Substitutions in a minibinder against a Haladaptataceae protein

The target is a GAF and HTH_10 associated domain-containing protein from Haladaptataceae.

Target sequence: MTVIAEVTIPADELALAETFESVPGLVVELERMVVHPENRTMPYIWTVGQTGNDVEATLQDDPTTTAVTKLSELDGGSLYHIRWCRETQFTIEEILKVDPIIITGTGARQGWDFQIRFGDQKSISKLQENLNDRDVSVELKRLYAPEAPTVDGQFMLTPKQRIALTVALDAGYFDVPRKANLSELAEQLDITPQALSKRLRRAHKTMSRYVLTTGESGIERDKRRD

Starting binder sequence: GEIYKAKMVEFNKKGGWTFYVVNPDIDIEVVLDPKEGTLTLIVDDVKSDEKLPQKAEDVGENIIFYWKNPENPSEEIKVQIPKDMLELILKFSQ

Predicted complex (target, then binder):
């Protein structure tokens, strides 16, 4: 039974710590790749919201890279092919040995955040052991129960939360100025205003957490598009 | 009564772990503090005075924990937590 976990590895124990120090606010995203055991590398990254020769030169000067090639530049982001130094490559190989499905990988000054689907929970423990043997810290931030995180295909929203949000959006509850009030929506849903308020708040917390943790670049991408 | 299932666990700022139940009608959290050895129930932001559940029932791959509802002490709250989830977070808790 597959398990989804969110883990963090310090940048100075994986890659690009000096780059993140030199370019504050830089966010790096792994290009979405299905990783095969024979390849055992993660060579493609996007720099988000930062373009230009200063970022490329900083990547080239970073001691965790041995070669950096810009492949593309789109909408305020650049795609690079990276050849990692031997130590970083070994760490990447240890990560990939447990056959993870990496959903997202985001690097920034505070570290590398991974959202990973594992084949089973033993794989998470094995990853930690493999990396600890190399003095690489793995911090577990969140763990989802099997089959729990995407019951309706995206977020951990209950069906009632999804309905409440849909009705509120359609009625203009979130508009400025507001076109419907809480009491009117609660009556339509046959619940109390207090229950509706809690339901909406719980739904927003879930959605905000998802956007802010899986897409730390989401806020940076909005800045990039301005 | 109803058995509430923990759907997610998150590392908290105090060095422990918070389990979350996803339910439209009630907010349930369970806070594990590995250093103090406590497992504390929170219902709709009201924290139980109980430092441990009254009962733990092994039901195979899960454990069901029992507390009095801090908002209604005559009522019992049952929270189911996967054993594998507990074991893994304890390994990460050094």
């Amino acid at each position: 039974m597959t398990v989804i976990a969110e883990v963090t590895i310090p940048a100075d124990e994986l890659a690009l710590a000096e780059t993140f120090e030199s370019v504050p606010g830089l966010v790096v995203e792994l290009e979405r790749m299905v990783v095969h055991p024979e390849n055992r590398t993660m060579p493609y990254i996007w720099t988000v919201g930062q373009t230009g020769n200063d970022v490329e030169a900083t990547l080239q000067d970073d001691p965790t890279t041995t070669a950096v090639t810009k492949l593309s530049e789109l909408d305020g982001g650049s795609l690079y092919h990276i050849r990692w130094c031997r130590e970083t490559q070994f760490t990447i190989e240890e990560i990939l040995k447990v056959d993870p499905i990496i959903i997202t990988g985001t690097g920034a000054r505070q570290g590398w955040d991974f959202q990973i689907r594992f084949g089973d929970q033993k794989s998470i423990s094995k990853l930690q052991e493999n990396l600890n043997d190399r003095d690489v810290s793995v911090e577990l931030k969140r763990l989802y129960a099997p089959e729990a995180p995407t019951v309706d295909g995206q977020f951990m929203l209950t069906p009632k939360q999804r309905i409440a949000l849909t009705v509120a959006l359609d009625a203009g509850y979130f508009d400025v100025p507001r076109k419907a009030n809480l009491s009117e929506l609660a009556e339509q849903l046959d619940i109390t205003p207090q229950a509706l308020s809690k339901r909406l708040r719980r739904a927003h917390k879930t959605m905000s957490r998802y956007v802010l943790t899986t897409g730390e670049s989401g806020i940076e991408r909005d800045k990039r598009r301005d | 009564g109803e058995i509430y299932k923990a759907k997610m666990v998150e590392f908290n700022k105090k060095g422990g772990w918070t389990f979350y139940v996803v339910n439209p009608d009630i907010d349930i959290e369970v806070v594990l503090d590995p250093k103090e050895g406590t497992l504390t129930l929170i219902v709709d932001d009201v924290k139980s005075d109980e430092k441990l559940p009254q009962k733990a029932e092994d039901v195979g791959e899960n454990i069901i924990f029992y507390w009095k509802n801090p908002e209604n002490p005559s009522e019992e709250i049952k929270v189911q937590i996967p054993k594998d989830m507990l074991e893994l977070i304890l390994k990460f808790s050094q």

All structures and binding outcomes here are computed predictions, with no experiment behind them.

1. How does predicted affinity change with L88T? Prediction: It holds steady, so the starting binder remains the baseline, the best design so far and the one each substitution is made on. Leu88, in the binder's helix, rests against the target's Ile124, Leu140 and Leu143. Threonine no longer reaches Leu140 but hydrogen-bonds to target Gln121, which may make up for the smaller nonpolar surface.

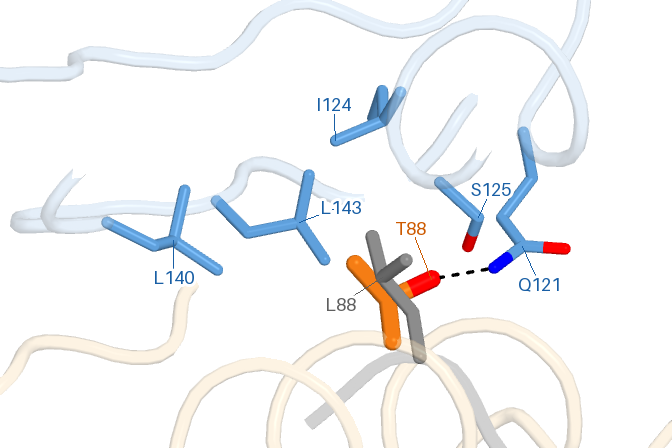
L88T is shown with the old side chain in gray, the new one in orange, and target Gln121, Ile124, Leu140 and Leu143 in blue. The close-ups each come from a single predicted structure, whose polar contacts are dashed; some don't hold up in repeat predictions, and the text doesn't count them.

2. Does W17Y strengthen or weaken the complex with the target? Prediction: It weakens the modelled complex. Trp17, on the binder's second strand, lies against target Leu140, whereas tyrosine finds no lasting contact. Binder Phe11 picks up Leu140, but binder Met85 loses target Leu143. The smaller ring probably lacks the reach of tryptophan, which stays.

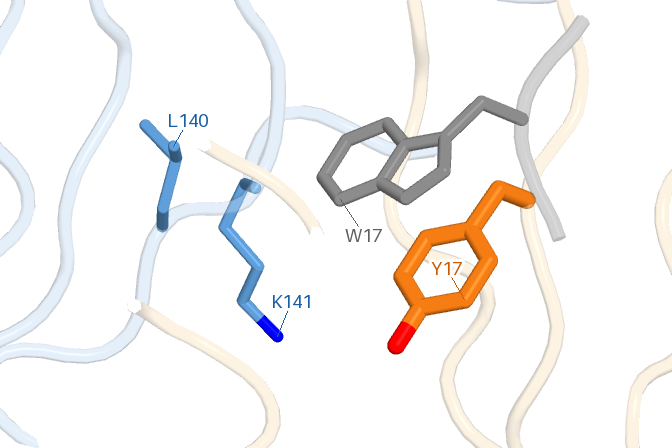
W17Y is shown beside target Leu140 and Lys141.

3. Is V9Q positive, negative or null for affinity? Prediction: Strongly negative, most likely. Val9, on the binder's first strand, pairs backbone to backbone with target Leu143 and also packs against it. With glutamine, the binder cannot be placed reliably on the target. A polar amide presumably suits this nonpolar spot poorly, and valine is retained.

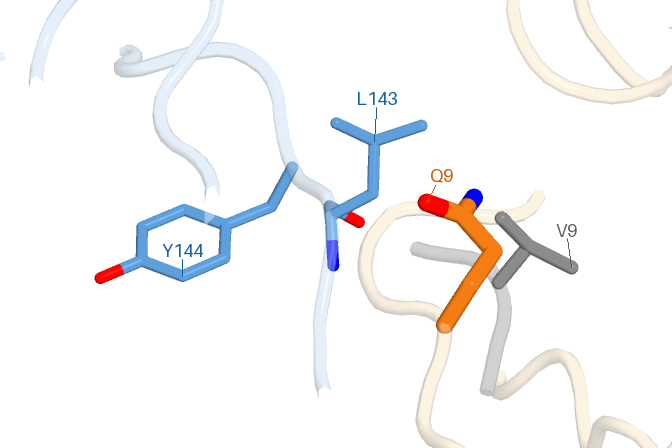
V9Q is shown with target Leu143 and Tyr144.

4. What happens to predicted affinity with W17I? Prediction: It falls, and the baseline stands. Isoleucine loses the tryptophan's contact with target Leu140. Binder Phe11 gains target Leu140 and Leu143, but binder Val9 and Met85 stop packing against Leu143, and binder Met8 leaves target Arg142. Together with the tyrosine result, this suggests that being aromatic or hydrophobic is not enough without the large indole ring.

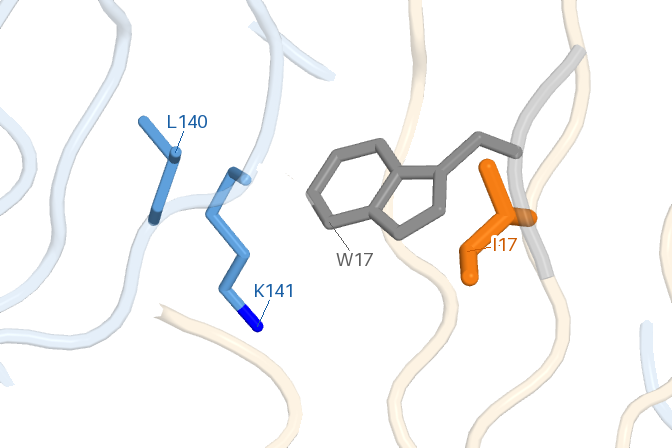
W17I is shown near target Leu140 and Lys141.

5. Does E10R make the complex stronger or weaker? Prediction: Weaker, as modelled. Glu10, on the binder's first strand, forms salt bridges with target Arg142 and Arg209. Arginine still lies against Arg142 and reaches target Thr213, but it brings a positive charge close to Arg209. Trading attraction for repulsion is the likely cost, and glutamate stays.

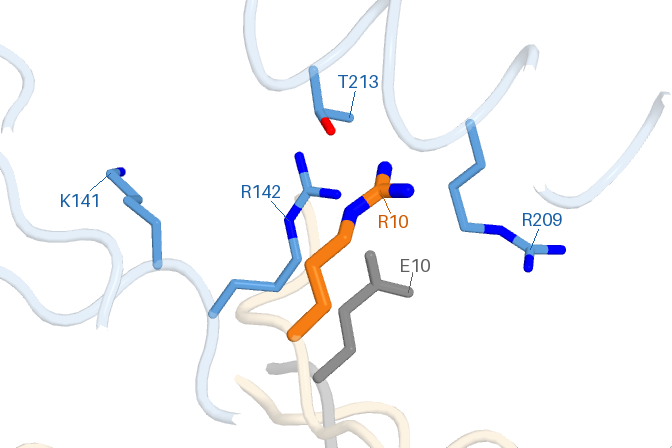
E10R is shown among target Arg142, Arg209 and Thr213.

6. How does L88F rate for affinity: positive, negative or null? Prediction: Negative, most likely, so leucine remains. Phenylalanine meets the same target residues, Ile124, Leu140 and Leu143, and the contacts alone do not explain the loss. Since the smaller threonine is tolerated, a rigid ring may simply be too bulky for this part of the helix.

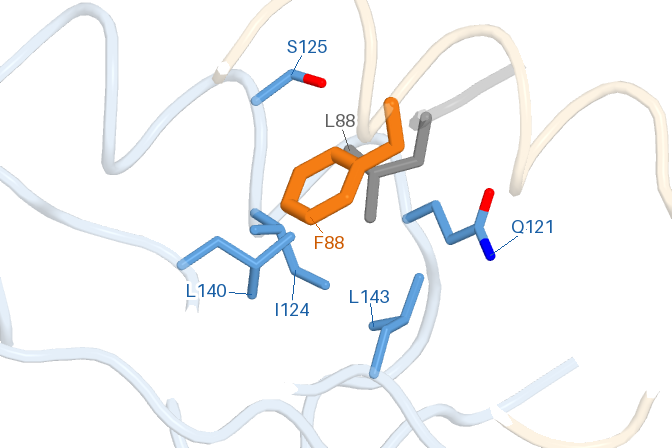
L88F is shown with target Ile124, Leu140 and Leu143.

7. How does predicted affinity respond to M85W? Prediction: It rises, and this design becomes the baseline. Met85, in the binder's helix, touches target Leu143 and Ala145. Tryptophan keeps these and extends to target Val3 and Tyr144. Its broad ring probably buries more of the target's strand surface than the slender methionine can.

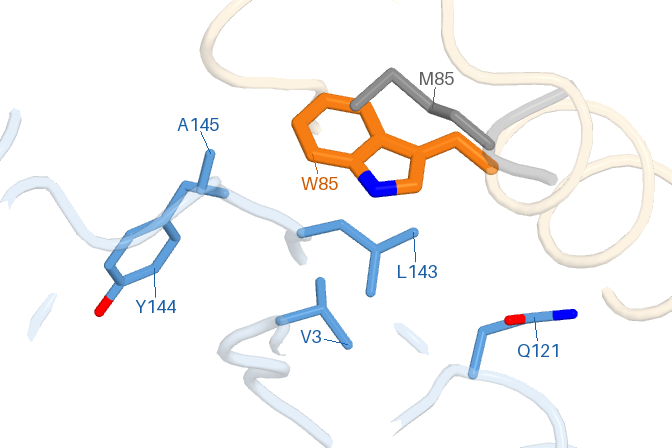
M85W is shown with target Val3, Leu143, Tyr144 and Ala145.

8. Does K91R strengthen or weaken the complex? Prediction: It does neither, and lysine is kept. Lys91, in the binder's helix, forms a salt bridge with target Glu129. Arginine preserves the bridge and adds packing against target Ser125 and Gln128, while binder Leu88 loses target Leu140. Either positive side chain seems to serve, with the packing changes perhaps cancelling.

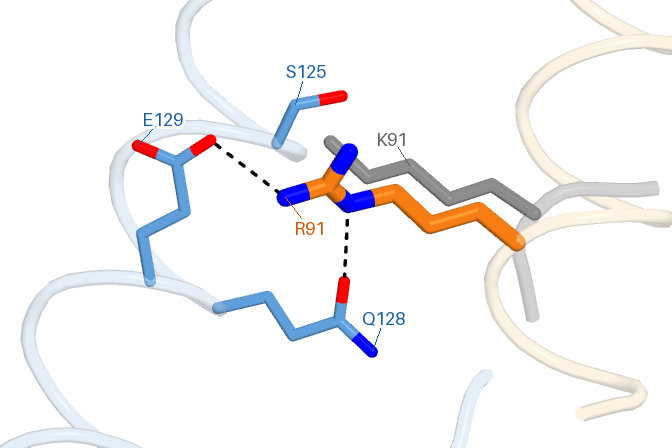
K91R is shown beside target Ser125, Gln128 and Glu129.

9. Is the effect of F11L on affinity positive, negative or null? Prediction: Positive, most likely, and it joins M85W in the baseline. Phe11, on the binder's first strand, lies against target Lys141 and shares a backbone hydrogen bond with it. Leucine does the same and also contacts target Glu139. The smaller, more adaptable side chain may settle better along the target's strand.

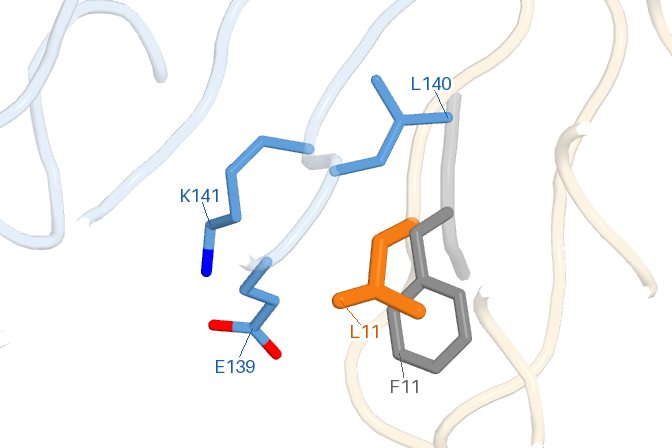
F11L is shown with target Glu139, Leu140 and Lys141.

10. What does V9I do to predicted affinity? Prediction: It leaves it about level, and valine stays. Isoleucine keeps both the backbone hydrogen bond and the packing with target Leu143. Both residues are nonpolar, beta-branched and comfortable in a strand, so the extra carbon appears to fit without adding much.

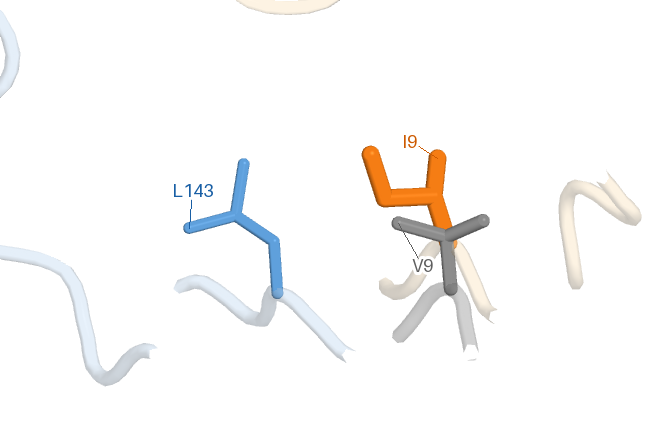
V9I is shown next to target Leu143.

11. Is the complex strengthened or weakened by D25K? Prediction: Neither, so the baseline is unchanged. Asp25, in a binder loop, has a backbone hydrogen bond to target Arg202, whereas lysine only grazes target Lys160. The binder shifts, separating its Tyr20 from target Arg209 and breaking the salt bridge from its Asp45 to target Lys205. The contacts do not explain why these losses cost so little.

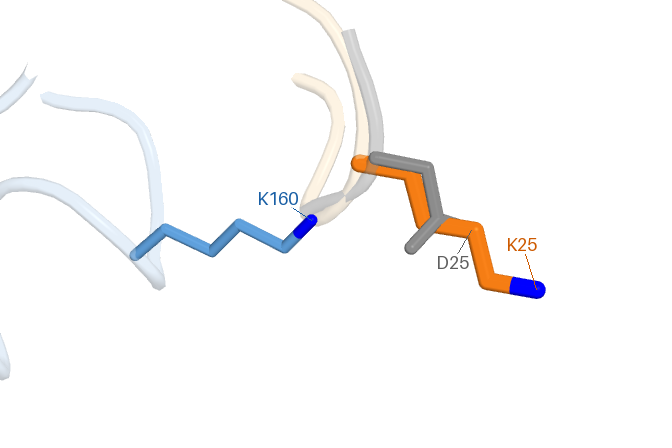
D25K is shown near target Lys160, with the old binder laid onto the new pose.

12. Does I89K count as positive, negative or null for affinity? Prediction: Most likely negative by a wide margin, and it is dropped. Ile89, in the binder's helix, just brushes target Leu140 and Leu143, and lysine has no stable target partner. Salt bridges from binder Asp27 and Asp45 to target Arg202 and Lys205 disappear, though binder Glu10 gains one with target Arg209. Binder Trp85 trades packing against target Tyr144 for a hydrogen bond to target Gln121. Such scattered changes suggest that a charge here disturbs the nonpolar packing that positions the helix.

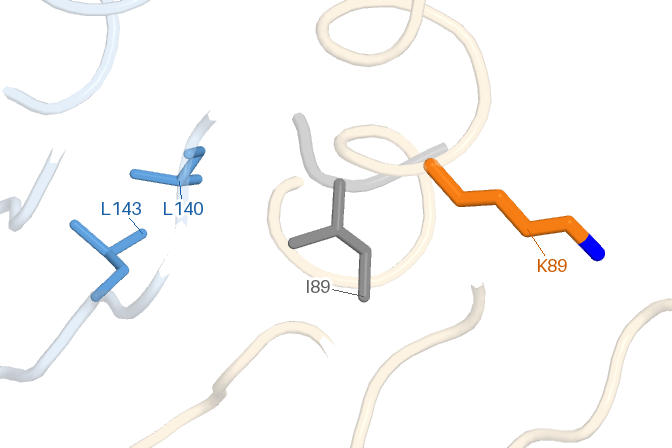
I89K is shown with target Leu140 and Leu143.

13. How does predicted affinity change with V22F? Prediction: It rises, and V22F is carried forward with F11L+M85W. Val22, in a binder loop, sits against target Leu157 and Thr158, while phenylalanine rests on target Met156 instead. Aromatic rings often pair well with methionine, so a better-matched contact may account for the gain.

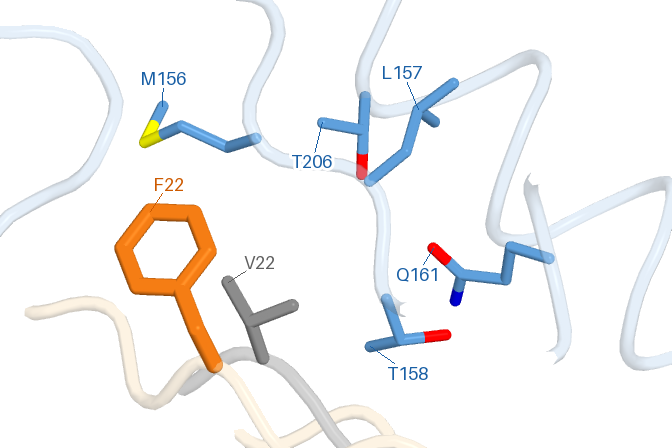
V22F is shown with target Met156, Leu157 and Thr158.

14. Does V9W tighten or loosen the complex? Prediction: It loosens the modelled complex and is set aside. Tryptophan keeps the strand pairing with target Leu143 and spreads onto target Leu140 and Arg142, and the binder gains further contacts with target Arg142 and Gln121. However, binder Trp17 loses Leu140 and binder Trp85 loses target Tyr144. The large ring probably crowds out useful neighbors.

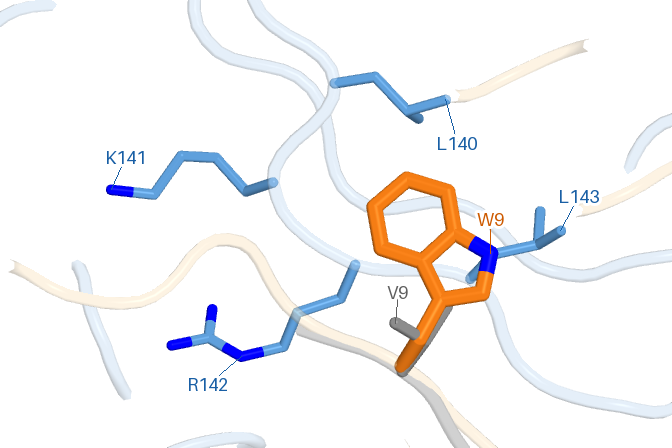
V9W is shown along target Leu140, Lys141, Arg142 and Leu143.

15. Is P24Q positive, negative or null for affinity? Prediction: Null, most likely, and proline remains. Pro24, in a binder loop, leans on target Thr158. With glutamine, that contact gives way to a backbone hydrogen bond to target Arg202, apparently an even exchange.

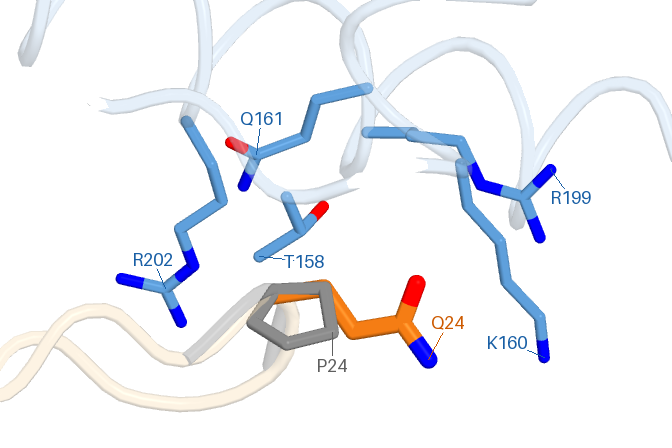
P24Q is shown near target Thr158, Lys160 and Arg202, with the old binder laid onto the new pose.

16. What change in predicted affinity follows from E71Y? Prediction: Essentially none, and the baseline stands. Neither glutamate nor tyrosine at this binder loop position keeps any contact with the target. Swapping a charge for a ring presumably matters little where neither has a partner.

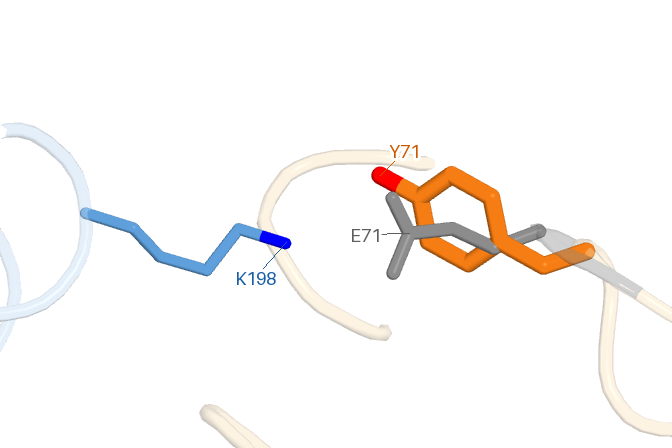
E71Y is shown with target Lys198.

17. Does V9K strengthen or weaken the complex? Prediction: It greatly weakens the modelled complex, so valine stays. Lysine retains the backbone bond and packing with target Leu143, but in the binder's helix Leu88 loses target Ile124 and Leu143, and Asp84 loses target Gln121. New contacts from binder Pro24 and Asp25 to target Lys160, Arg199 and Arg202 do not compensate. As with glutamine, a polar group seems ill suited to this nonpolar junction of strand, helix and target.

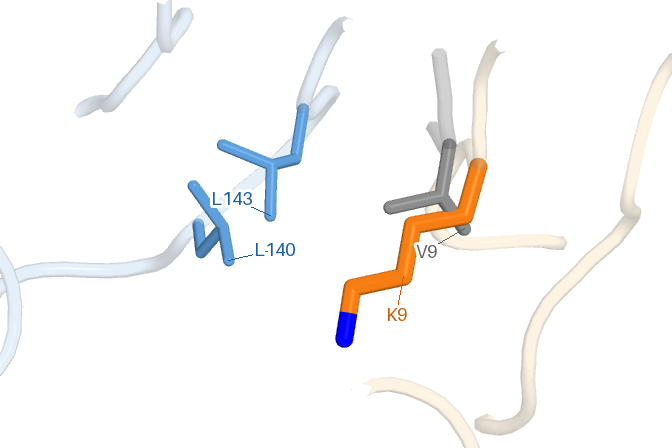
V9K is shown beside target Leu140 and Leu143.

18. How does I26V rate for affinity: positive, negative or null? Prediction: Null, most likely, and isoleucine is kept. Ile26, in a binder loop, makes only glancing contact with target Arg202, as does valine. The missing carbon probably contributes little to the interface.

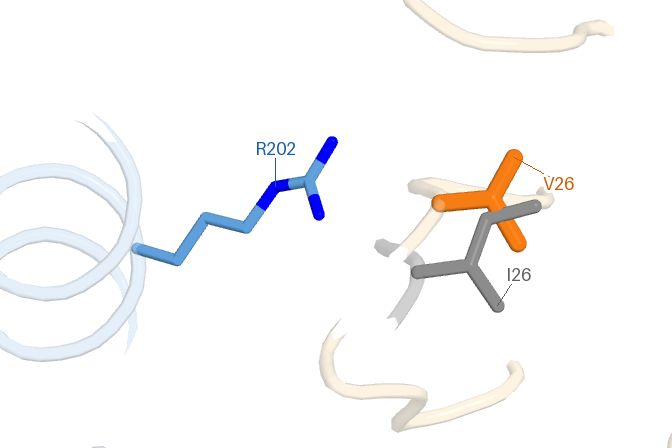
I26V is shown near target Arg202.

Which design is best overall? It is F11L+V22F+M85W, which is predicted to bind far better than the starting binder and has a confidently modelled interface.

Final binder sequence: GEIYKAKMVELNKKGGWTFYVFNPDIDIEVVLDPKEGTLTLIVDDVKSDEKLPQKAEDVGENIIFYWKNPENPSEEIKVQIPKDWLELILKFSQ

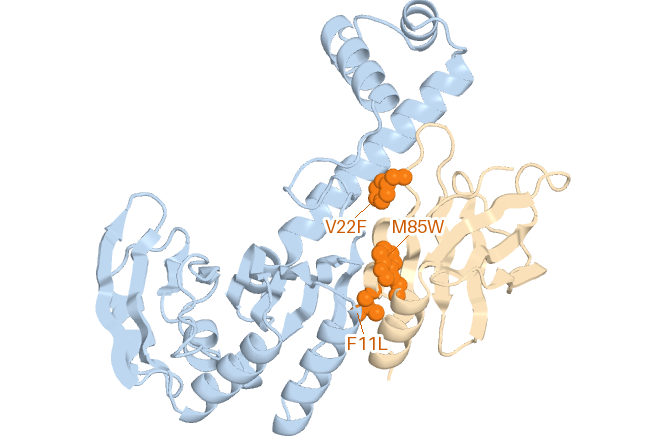
The whole final complex is shown with the target in pale blue, the binder in pale orange and the side chains of F11L+V22F+M85W as orange spheres.

What does this target want from a binder? The predictions favor a strand that pairs with the target's own, with binder Lys7, Val9 and Leu11 bonding backbone to backbone with target Ala145, Leu143 and Lys141. Binder position 9 does best with a compact nonpolar residue, valine or isoleucine, and position 11 with leucine rather than phenylalanine.

Around that strand, they favor nonpolar side chains sized to their sites. Tryptophan suits binder position 17, against target Leu140, and position 85, over target Leu143 to Ala145. Phenylalanine suits binder position 22, against target Met156. Binder Leu88 and Phe92 cover the patch around target Ile124 and Leu140, although threonine also serves at 88 and Phe92 is never varied.

Complementary charges complete the modelled interface. Binder Glu10 faces target Arg142, and lysine or arginine at binder position 91 faces target Glu129. Binder Asp27, Glu29, Asp44 and Asp45, all untested, meet the target's Arg202, Lys205 and Arg209.

The predictions argue against polar or bulky residues at binder position 9, a positive charge at 10 or 89, smaller side chains at 17 and phenylalanine at 88. The substitutions tried at binder loop positions 24, 25, 26 and 71 are expected to make little difference.